# Cytidine deaminase minibinder: design review

The target is a bacterial cytidine deaminase, and the binder is an 84-residue minibinder.

Target sequence: MSSNGGTTSPGDEDLVRIASLTRQRAYAPYSQYRVGAAIRTRRGKVTAGANVENASYGLTVCAERNAVFQAVNAGEKGFEVIAVVADDLPRPCGACLQVLTEFCEPELRVILASAAGAREVARLADLLPRPFKLEQRD

Starting binder sequence: NPYTFDELGEMMKEAIKNDDDNDLLIALGIALTRFERKHKGEEGKALSEKATKIAEKIMDVLFDEGDDEKALELVDELVEVLNQ

Structure prediction before any mutation:
């Protein structure tokens, strides 16, 4: 989506609404816990995703991972903020935070919101201060 | 300048025609957020809930039923609400 005024990139409120709408696409037949996520680059590109459960819960893919994987596969870089929406105020697990750390700077803003309007904003580094890291090979 | 609600509706229709789910969600999200900002109070909250339900129905029809034509009709209905 493009704009003609240079000020029409989706804002934080738009991002939370997009994440809230995306929850509708969740596949959560086992828990009925639907989560939506939307991630935005500094250039204003937004990608949305929802959780996909598996009967073997270790194979479940969270909303934030689905959103960031789609964005990465599309070639997006420079992520500045991700919104995550669920019925209650969501608390991303360590695995999801580790995945975000692979692609996002420690300064990534994480907006956590409930369907009822509760909000919390944190930096990725505050949620996972000591992520596992490996050196990349050329 | 920001897009009008009519322009956002056309973006929704184009996204549906192109099978661009991400663009559809973005256009819906922007429209609903802007509408909610403009229409406060009990009456505004009721209108915003109505618009949200139509947006959710667009997604149900499109993704669960695969009925693009009905989804496009619902976009027109949504835009009519948004312009109130």
């Amino acid at each position: 989506m493009s704009s003609n005024g240079g000020t029409t990139s989706p804002g934080d409120e738009d991002l939370v609404r997009i994440a809230s709408l995306t929850r509708q696409r969740a596949y959560a037949p086992y828990s009925q816990y639907r989560v939506g996520a939307a991630i935005r680059t500094r250039r204003g590109k937004v990608t949305a995703g929802a959780n996909v459960e598996n009967a073997s819960y270790g194979l479940t893919v969270c909303a934030e991972r689905n959103a960031v994987f789609q964005a990465v596969n599309a070639g997006e870089k420079g992520f500045e903020v991700i919104a995550v929406v669920a019925d209650d105020l969501p608390r991303p697990c360590g695995a999801c935070l580790q995945v975000l750390t692979e692609f996002c700077e420690p300064e990534l803003r994480v907006i956590l919101a409930s369907a009822a309007g509760a909000r919390e904003v944190a930096r990725l580094a505050d949620l996972l201060p000591r992520p596992f890291k490996l050196e990349q090979r050329d | 300048n920001p897009y009008t609600f009519d322009e956002l509706g056309e973006m929704m229709k184009e996204a549906i025609k192109n099978d661009d789910d991400n663009d559809l969600l973005i256009a819906l999200g922007i429209a609903l957020t802007r509408f909610e900002r403009k229409h406060k109070g009990e009456e505004g909250k009721a209108l915003s809930e109505k618009a949200t339900k139509i947006a959710e129905k667009i997604m149900d029809v499109l993704f669960d039923e695969g009925d693009d034509e009905k989804a496009l009709e619902l976009v027109d209905e949504l835009v009519e609400v948004l312009n109130q």

Nobody has measured binding here; every structure and every outcome below comes from a structure prediction model.

## 1. L28F + E36F

The starting design is the first baseline. Both mutations sit on binder helix 2. L28 only grazes the target's L21, while E36 forms a salt bridge with the target's R17.

Carrying L28F + E36F, the binder is predicted to attach to the target less firmly. F28 now rests properly against L21, but F36 can only pack on R17, and L25 nearby loses its contact with the target's T22. The likely reason is the lost charge pair, since phenylalanine cannot neutralize an arginine. The baseline is unchanged.

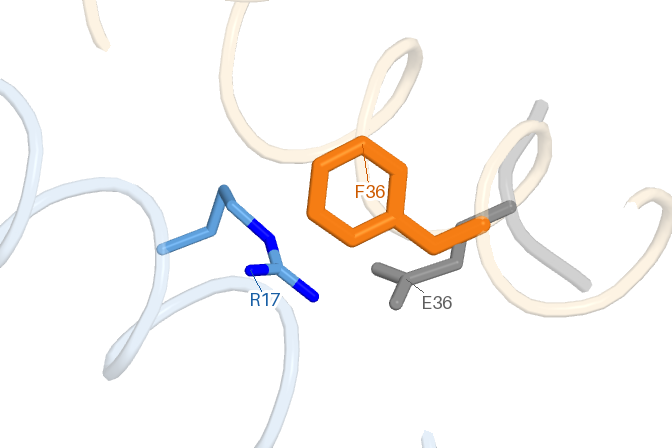
Close-up of E36F beside the target's R17, with the old side chain in gray, the new one in orange and the target in blue. Each close-up shows one of several predicted models, with close polar atoms joined by dashes; a bond that most other predictions lack is treated as absent in the text.

## 2. E36Y + F63E

E36 on helix 2 holds the target's R17 by a salt bridge. F63, on binder helix 3, lies against the target's R25.

On the matter of E36Y + F63E, binding is predicted to suffer. Y36 still packs on R17 but carries no charge to pair with it. E63 makes only light contact with the target's Q24 and R25, although D21 of the binder now packs on R25 as well as facing its charge. The missing acid at position 36 probably costs more than the new one at 63 returns, but the two changes are not separated. The baseline stays.

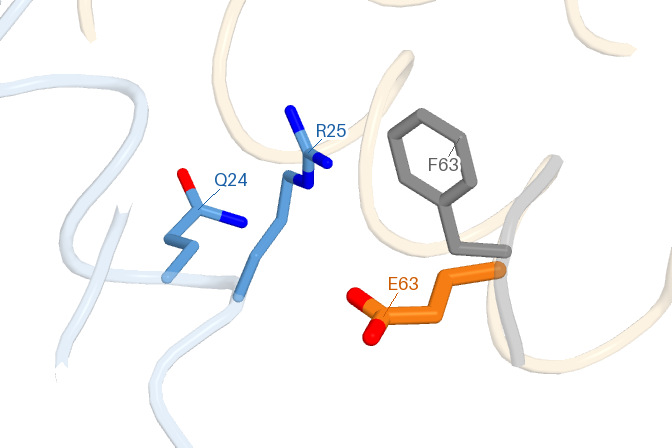
Close-up of F63E beside the target's Q24 and R25.

## 3. F63H + E69D

F63 on helix 3 packs on the target's R25. E69, on binder helix 4, has no steady contact with the target, and E69D shortens it while keeping its charge.

F63H + E69D in the binder: likely about on par with the baseline. H63 now just brushes R25, and D69 remains clear of the target. A plausible reading is that F63's contact with R25 contributes little, so a smaller, more polar ring can replace it cheaply. Neither mutation is carried forward.

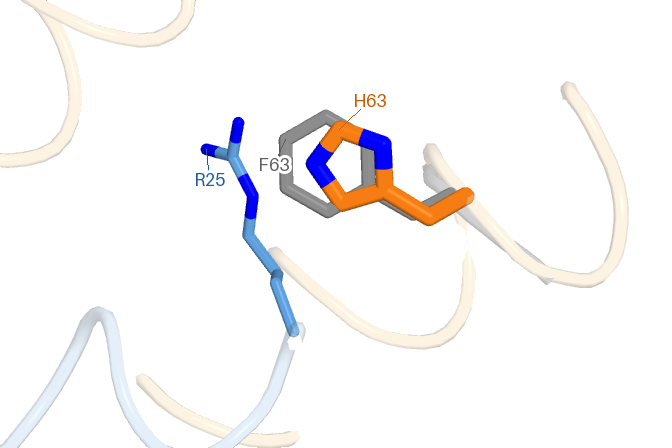
Close-up of F63H beside the target's R25.

## 4. D23W + L28I

Both residues are on helix 2 and both touch the target only lightly: D23 at the target's M1, L28 at its L21.

After D23W + L28I, the predicted affinity for the target is much lower. W23 has no steady contact with the target, whereas I28 packs on L21 more fully than leucine did. These contacts do not explain so large a drop. The bulk of tryptophan may fit poorly at position 23, but that is a guess, and the mutations were made together. The baseline holds.

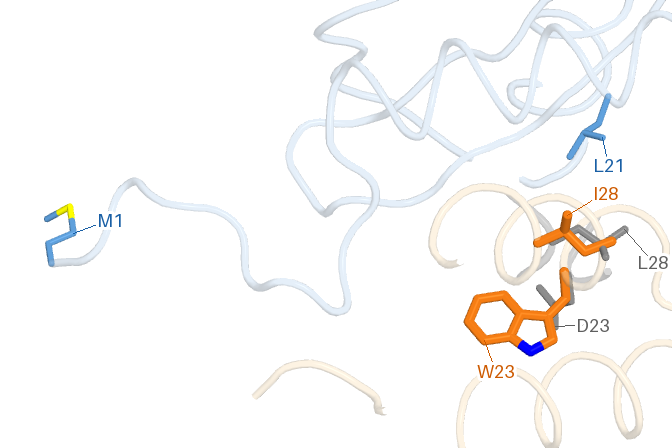
Close-up of D23W and L28I beside the target's M1 and L21.

## 5. N22Y + G29M

N22 on helix 2 uses its side chain to hydrogen-bond the backbone of the target's V46 and A48, both in a strand. G29, on the same helix, lies lightly against the target's D14, R17, I18 and L21.

Carrying N22Y + G29M, the binder is predicted to attach to the target far less firmly. The model no longer places the complex with confidence, so no new contacts can be read for Y22 or M29. Size is the likely problem: both positions receive a much larger side chain where the helix runs close to the target. Which one does the harm is unresolved, and the baseline remains.

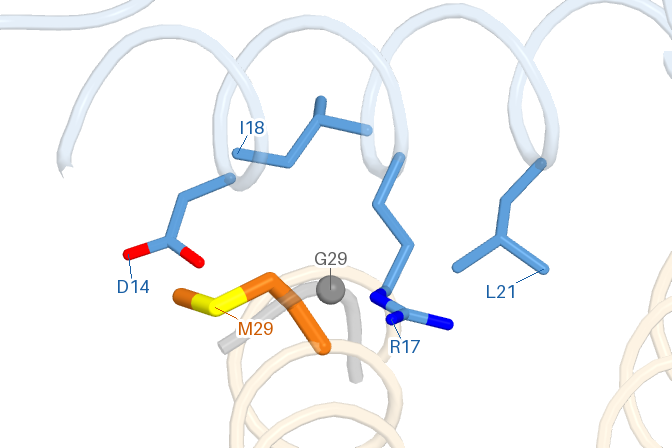
Close-up of G29M beside the target's D14, R17, I18 and L21.

## 6. P2N + F63H

P2 is in the loop at the start of the binder and lightly touches the target's T8. F63 on helix 3 packs on the target's R25.

On the matter of P2N + F63H, binding is predicted to be more or less unaffected. N2 makes slight contact with the target's G6 and T8, and H63 has no lasting contact at all. Position 2 seems too peripheral for its polarity to matter much. The baseline is kept.

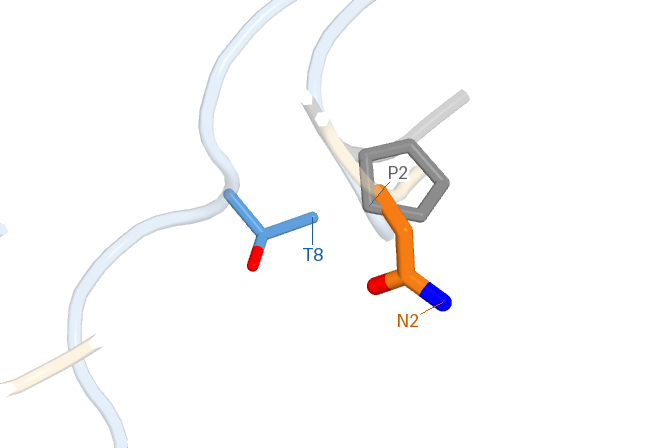
Close-up of P2N beside the target's T8.

## 7. N1I + L25F + L32A

N1, in the opening loop, brushes the target's T8. On helix 2, L25 packs on the target's L21 and T22, and L32 packs on its R17 and L21.

N1I + L25F + L32A in the binder: likely a much poorer binder than the baseline. F25 reaches L21, T22 and R25, but A32 keeps only R17. Elsewhere, D21 loses its salt bridge with R25, and E56 loses both its packing and its backbone hydrogen bond to Q24. The larger F25 may crowd its neighbors out of place, though three simultaneous changes leave the cause open. The baseline does not move.

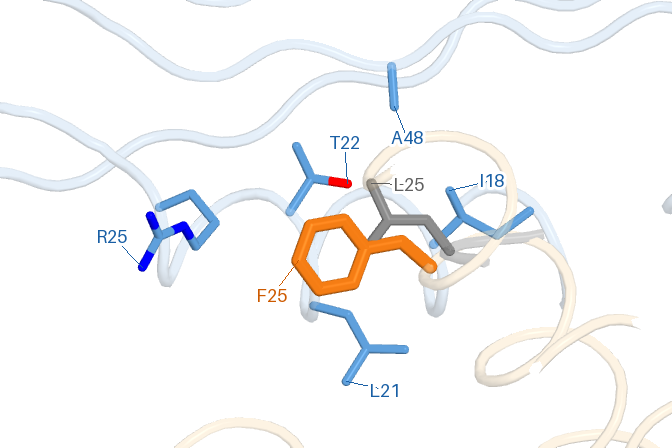
Close-up of L25F beside the target's I18, L21, T22, R25 and A48.

## 8. D21W + M59L

D21, on helix 2, forms a salt bridge with the target's R25. M59, on helix 3, packs on the target's L21, Q24 and R25.

After D21W + M59L, the predicted affinity for the target is about the same. W21 gives up the charge pair but packs on R25, and L59 keeps L21 and Q24 while letting R25 go. A broad aromatic surface against the arginine may make up for the lost salt bridge. Neither change enters the baseline.

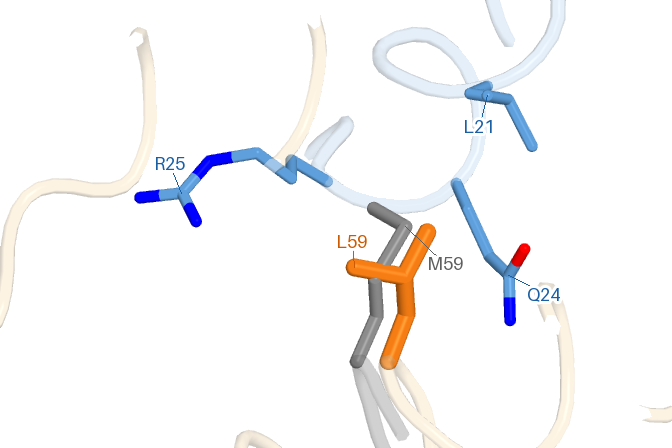
Close-up of M59L beside the target's L21, Q24 and R25.

## 9. N22Q + L25K + E56R

N22 hydrogen-bonds the backbone of the target's V46 and A48 through its side chain, and L25 packs on L21 and T22. On helix 3, E56 packs on Q24 and hydrogen-bonds it through its own backbone.

Carrying N22Q + L25K + E56R, the binder is predicted to attach to the target far less firmly. The model gives no trustworthy placement, so the new contacts are unknown. L25K probably contributes, because it puts a charge where a greasy side chain met L21, but the three effects cannot be told apart. The baseline stands.

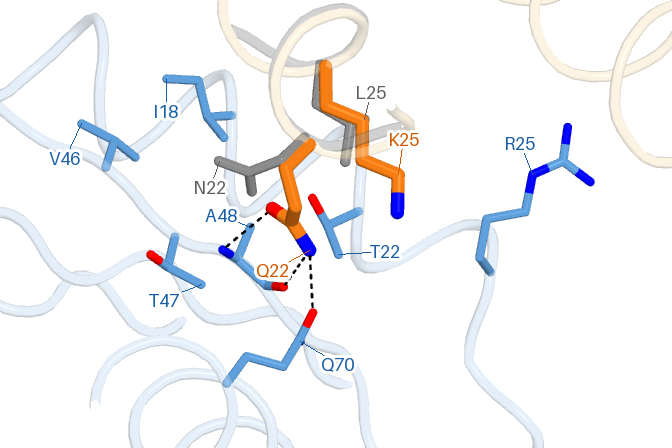
Close-up of N22Q and L25K beside target residues including T22, V46 and A48.

## 10. L25V + A55I

L25 on helix 2 packs on the target's L21 and T22. A55 on helix 3 only skims L21.

On the matter of L25V + A55I, binding is predicted to suffer. V25 is left with faint contacts to I18, L21, T22 and A48, while I55 packs on L21. D21 gains packing on R25, but L32 loses L21 and E56 loses Q24 entirely. Valine is shorter than leucine, which likely explains the weakened contact at 25; I55's gain does not make up the difference. The baseline is unchanged.

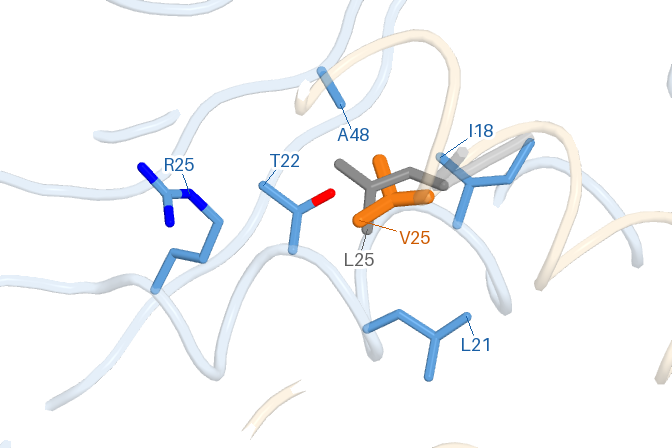
Close-up of L25V beside the target's I18, L21, T22, R25 and A48.

## 11. G29D + E36T

G29 lies lightly against the target's D14, R17, I18 and L21. E36, further along helix 2, forms the salt bridge with R17.

G29D + E36T in the binder: likely a far poorer binder than the baseline. The complex is not placed confidently, so the fate of D29 and T36 cannot be described. Threonine has no charge to offer R17, which may be part of the cause, but G29D is confounded with it. The baseline stays as it was.

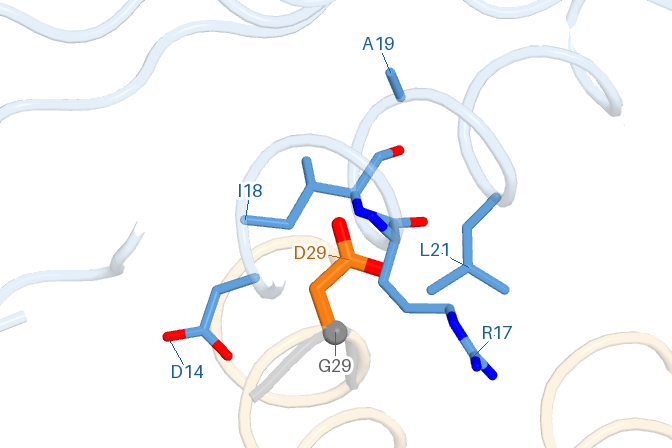
Close-up of G29D, laid onto the earlier design's pose, beside the target's D14, R17, I18, A19 and L21.

## 12. T33H + F63Q

T33 on helix 2 packs on the target's E13 and D14. F63 on helix 3 packs on R25.

After T33H + F63Q, the predicted affinity for the target is higher. H33 packs on E13 and R17, and Q63 hydrogen-bonds R25. Nearby, L28 now packs on L21, and E36 adds packing on R17. Glutamine probably suits R25 because it is polar and can hydrogen-bond, as phenylalanine's side chain cannot; the share owed to H33 is unknown. Both mutations are carried forward into a new baseline.

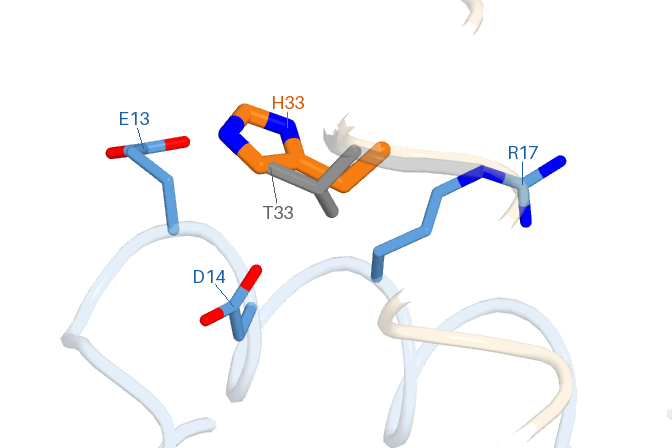
Close-up of T33H beside the target's E13, D14 and R17.

## 13. D21I + L32T + H33V

All three mutations are on helix 2 of the new baseline. D21 forms a salt bridge with the target's R25, L32 packs on R17 and L21, and H33 packs on E13 and R17.

Carrying D21I + L32T + H33V, the binder is predicted to attach to the target more firmly. I21 packs on R25, T32 hydrogen-bonds R17, and V33 keeps both of H33's contacts. D23's side chain gains a hydrogen bond to the backbone of M1, I26 gains packing on M1, and A55 gains L21. In exchange, E36 loses its packing on R17 and M59 loses L21. T32's new polar contact with R17 may help, but no single mutation can be credited. All three join the baseline.

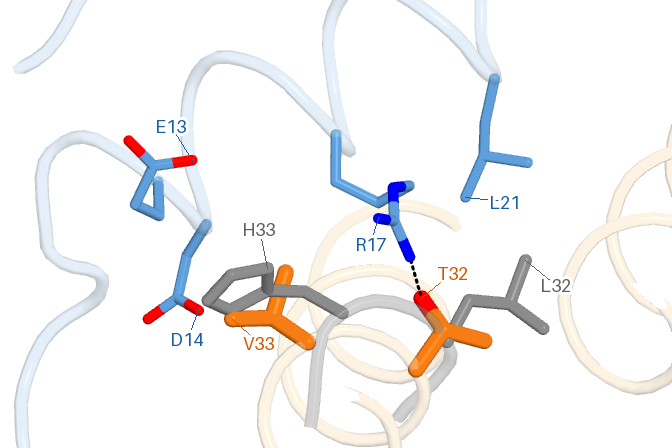
Close-up of H33V and L32T beside the target's E13, D14, R17 and L21.

## 14. E56F + D60E

E56 and D60 are on helix 3, and in the current baseline both pack on the target's Q24.

On the matter of E56F + D60E, binding is predicted to be roughly unaffected. F56 turns to S20 and L21, and E60 barely meets Q24. M59 regains L21, while A55 loses it and Q63 loses its hydrogen bond to the backbone of R25. The gains and losses appear to cancel, with F56's greasy contact on L21 standing in for the polar edge. The baseline is kept.

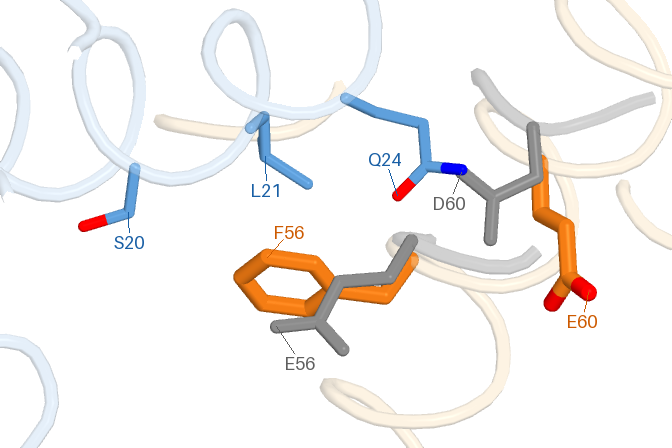
Close-up of E56F and D60E beside the target's S20, L21 and Q24.

## 15. I26D + T32I

I26 on helix 2 packs on the target's M1, I18 and V46. T32 hydrogen-bonds R17.

I26D + T32I in the binder: likely a far poorer binder than the baseline. No confident arrangement emerges, so the new contacts cannot be read. The likeliest reason is the charge that I26D places among greasy target residues, although T32I also removes a hydrogen-bonding group. The baseline remains.

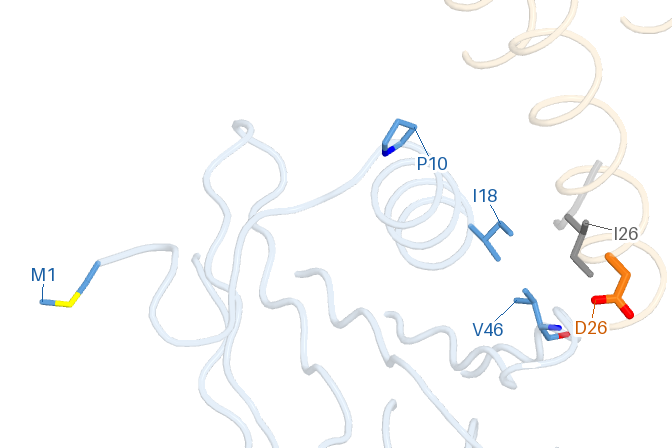
Close-up of I26D beside the target's M1, P10, I18 and V46.

## 16. I26V + L28Q

I26 packs on the target's M1, I18 and V46, and L28 lightly touches L21.

After I26V + L28Q, the predicted affinity for the target is much lower. V26 keeps I18 and V46 but loses M1, and Q28 still only touches L21. M11 and D23 also let go of M1, and T52 loses its hydrogen bond to R17. N22 gains packing on T47, and D23 gains a salt bridge with K45. Valine's smaller side chain may leave M1 poorly held, though L28Q could share the blame. The baseline does not change.

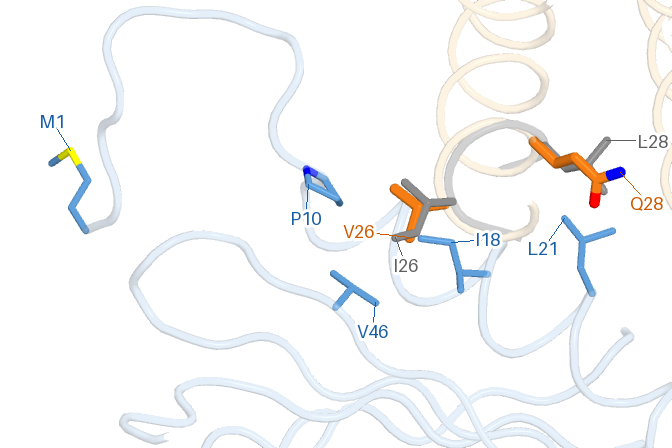
Close-up of I26V and L28Q beside the target's M1, P10, I18, L21 and V46.

## 17. A27M + L28F + V33I

On helix 2, A27 lightly touches the target's M1, L28 does the same at L21, and V33 packs on E13 and R17.

Carrying A27M + L28F + V33I, the binder is predicted to attach to the target far less firmly. The complex loses its confident placement, so no new contacts can be given. Every mutation adds bulk to a helix already close to the target, and crowding is a reasonable suspicion, but the culprit is not isolated. The baseline stands.

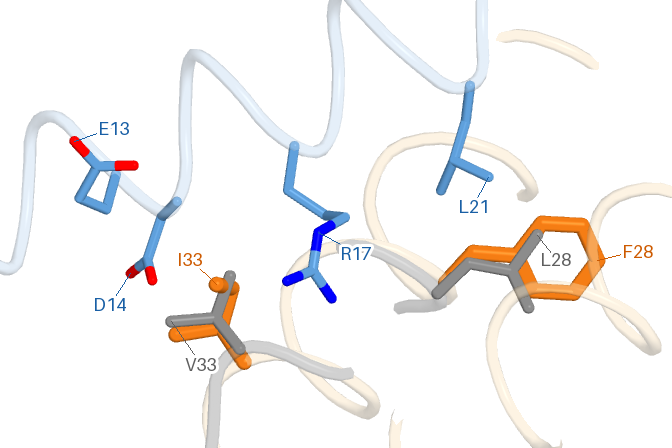
Close-up of V33I and L28F beside the target's E13, D14, R17 and L21.

## The best design

The overall best is the baseline set by D21I + L32T + H33V. Relative to the starting design it carries D21I, L32T, T33V and F63Q, and it is predicted to bind far better.

Final binder sequence: NPYTFDELGEMMKEAIKNDDINDLLIALGIATVRFERKHKGEEGKALSEKATKIAEKIMDVLQDEGDDEKALELVDELVEVLNQ

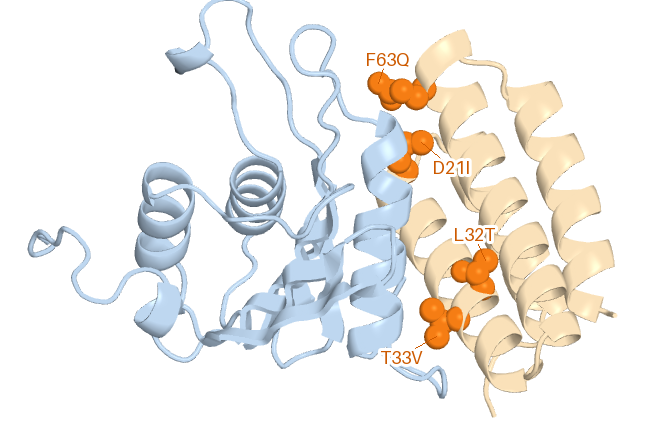
The whole final complex, with the target in pale blue, the binder in pale orange and the side chains that differ from the start as orange spheres.

## What this target wants from a binder

The predictions favor a binder whose helix 2 carries most of the interface, with helix 3 supporting it along the target's L21, Q24 and R25.

The greasy core is L25 and I26. Position 25 faces L21 and T22, and the variants with phenylalanine, lysine or valine there all fare worse, so leucine is the safe choice. Position 26 faces M1, I18 and V46; aspartate and even valine accompany large predicted losses, which favors keeping isoleucine. Every one of these changes had companions, so the case is strong but not clean.

Two polar anchors also look worth protecting. N22 reaches the backbone of V46 and A48, and neither tyrosine nor glutamine is tolerated in the variants that carry them. E36 pairs its negative charge with R17, and phenylalanine, tyrosine and threonine each appear only in weaker variants.

R25 is more forgiving. At position 21, tryptophan or isoleucine can replace the aspartate without a predicted loss in their variants, so that salt bridge seems expendable. At position 63, histidine is about neutral and glutamine belongs to an improved variant, while glutamate appears in a weaker one. Near R17, threonine at 32 and valine at 33 are the choices in the best design.

What to avoid is mostly bulk or charge where helix 2 lies close to the target. G29 is best left as glycine, since methionine and aspartate both accompany a collapse in confidence. L28 is best left alone too: phenylalanine, isoleucine and glutamine all occur in weaker variants, even where contact with L21 improves. More contact at one position, in these predictions, does not guarantee a better binder.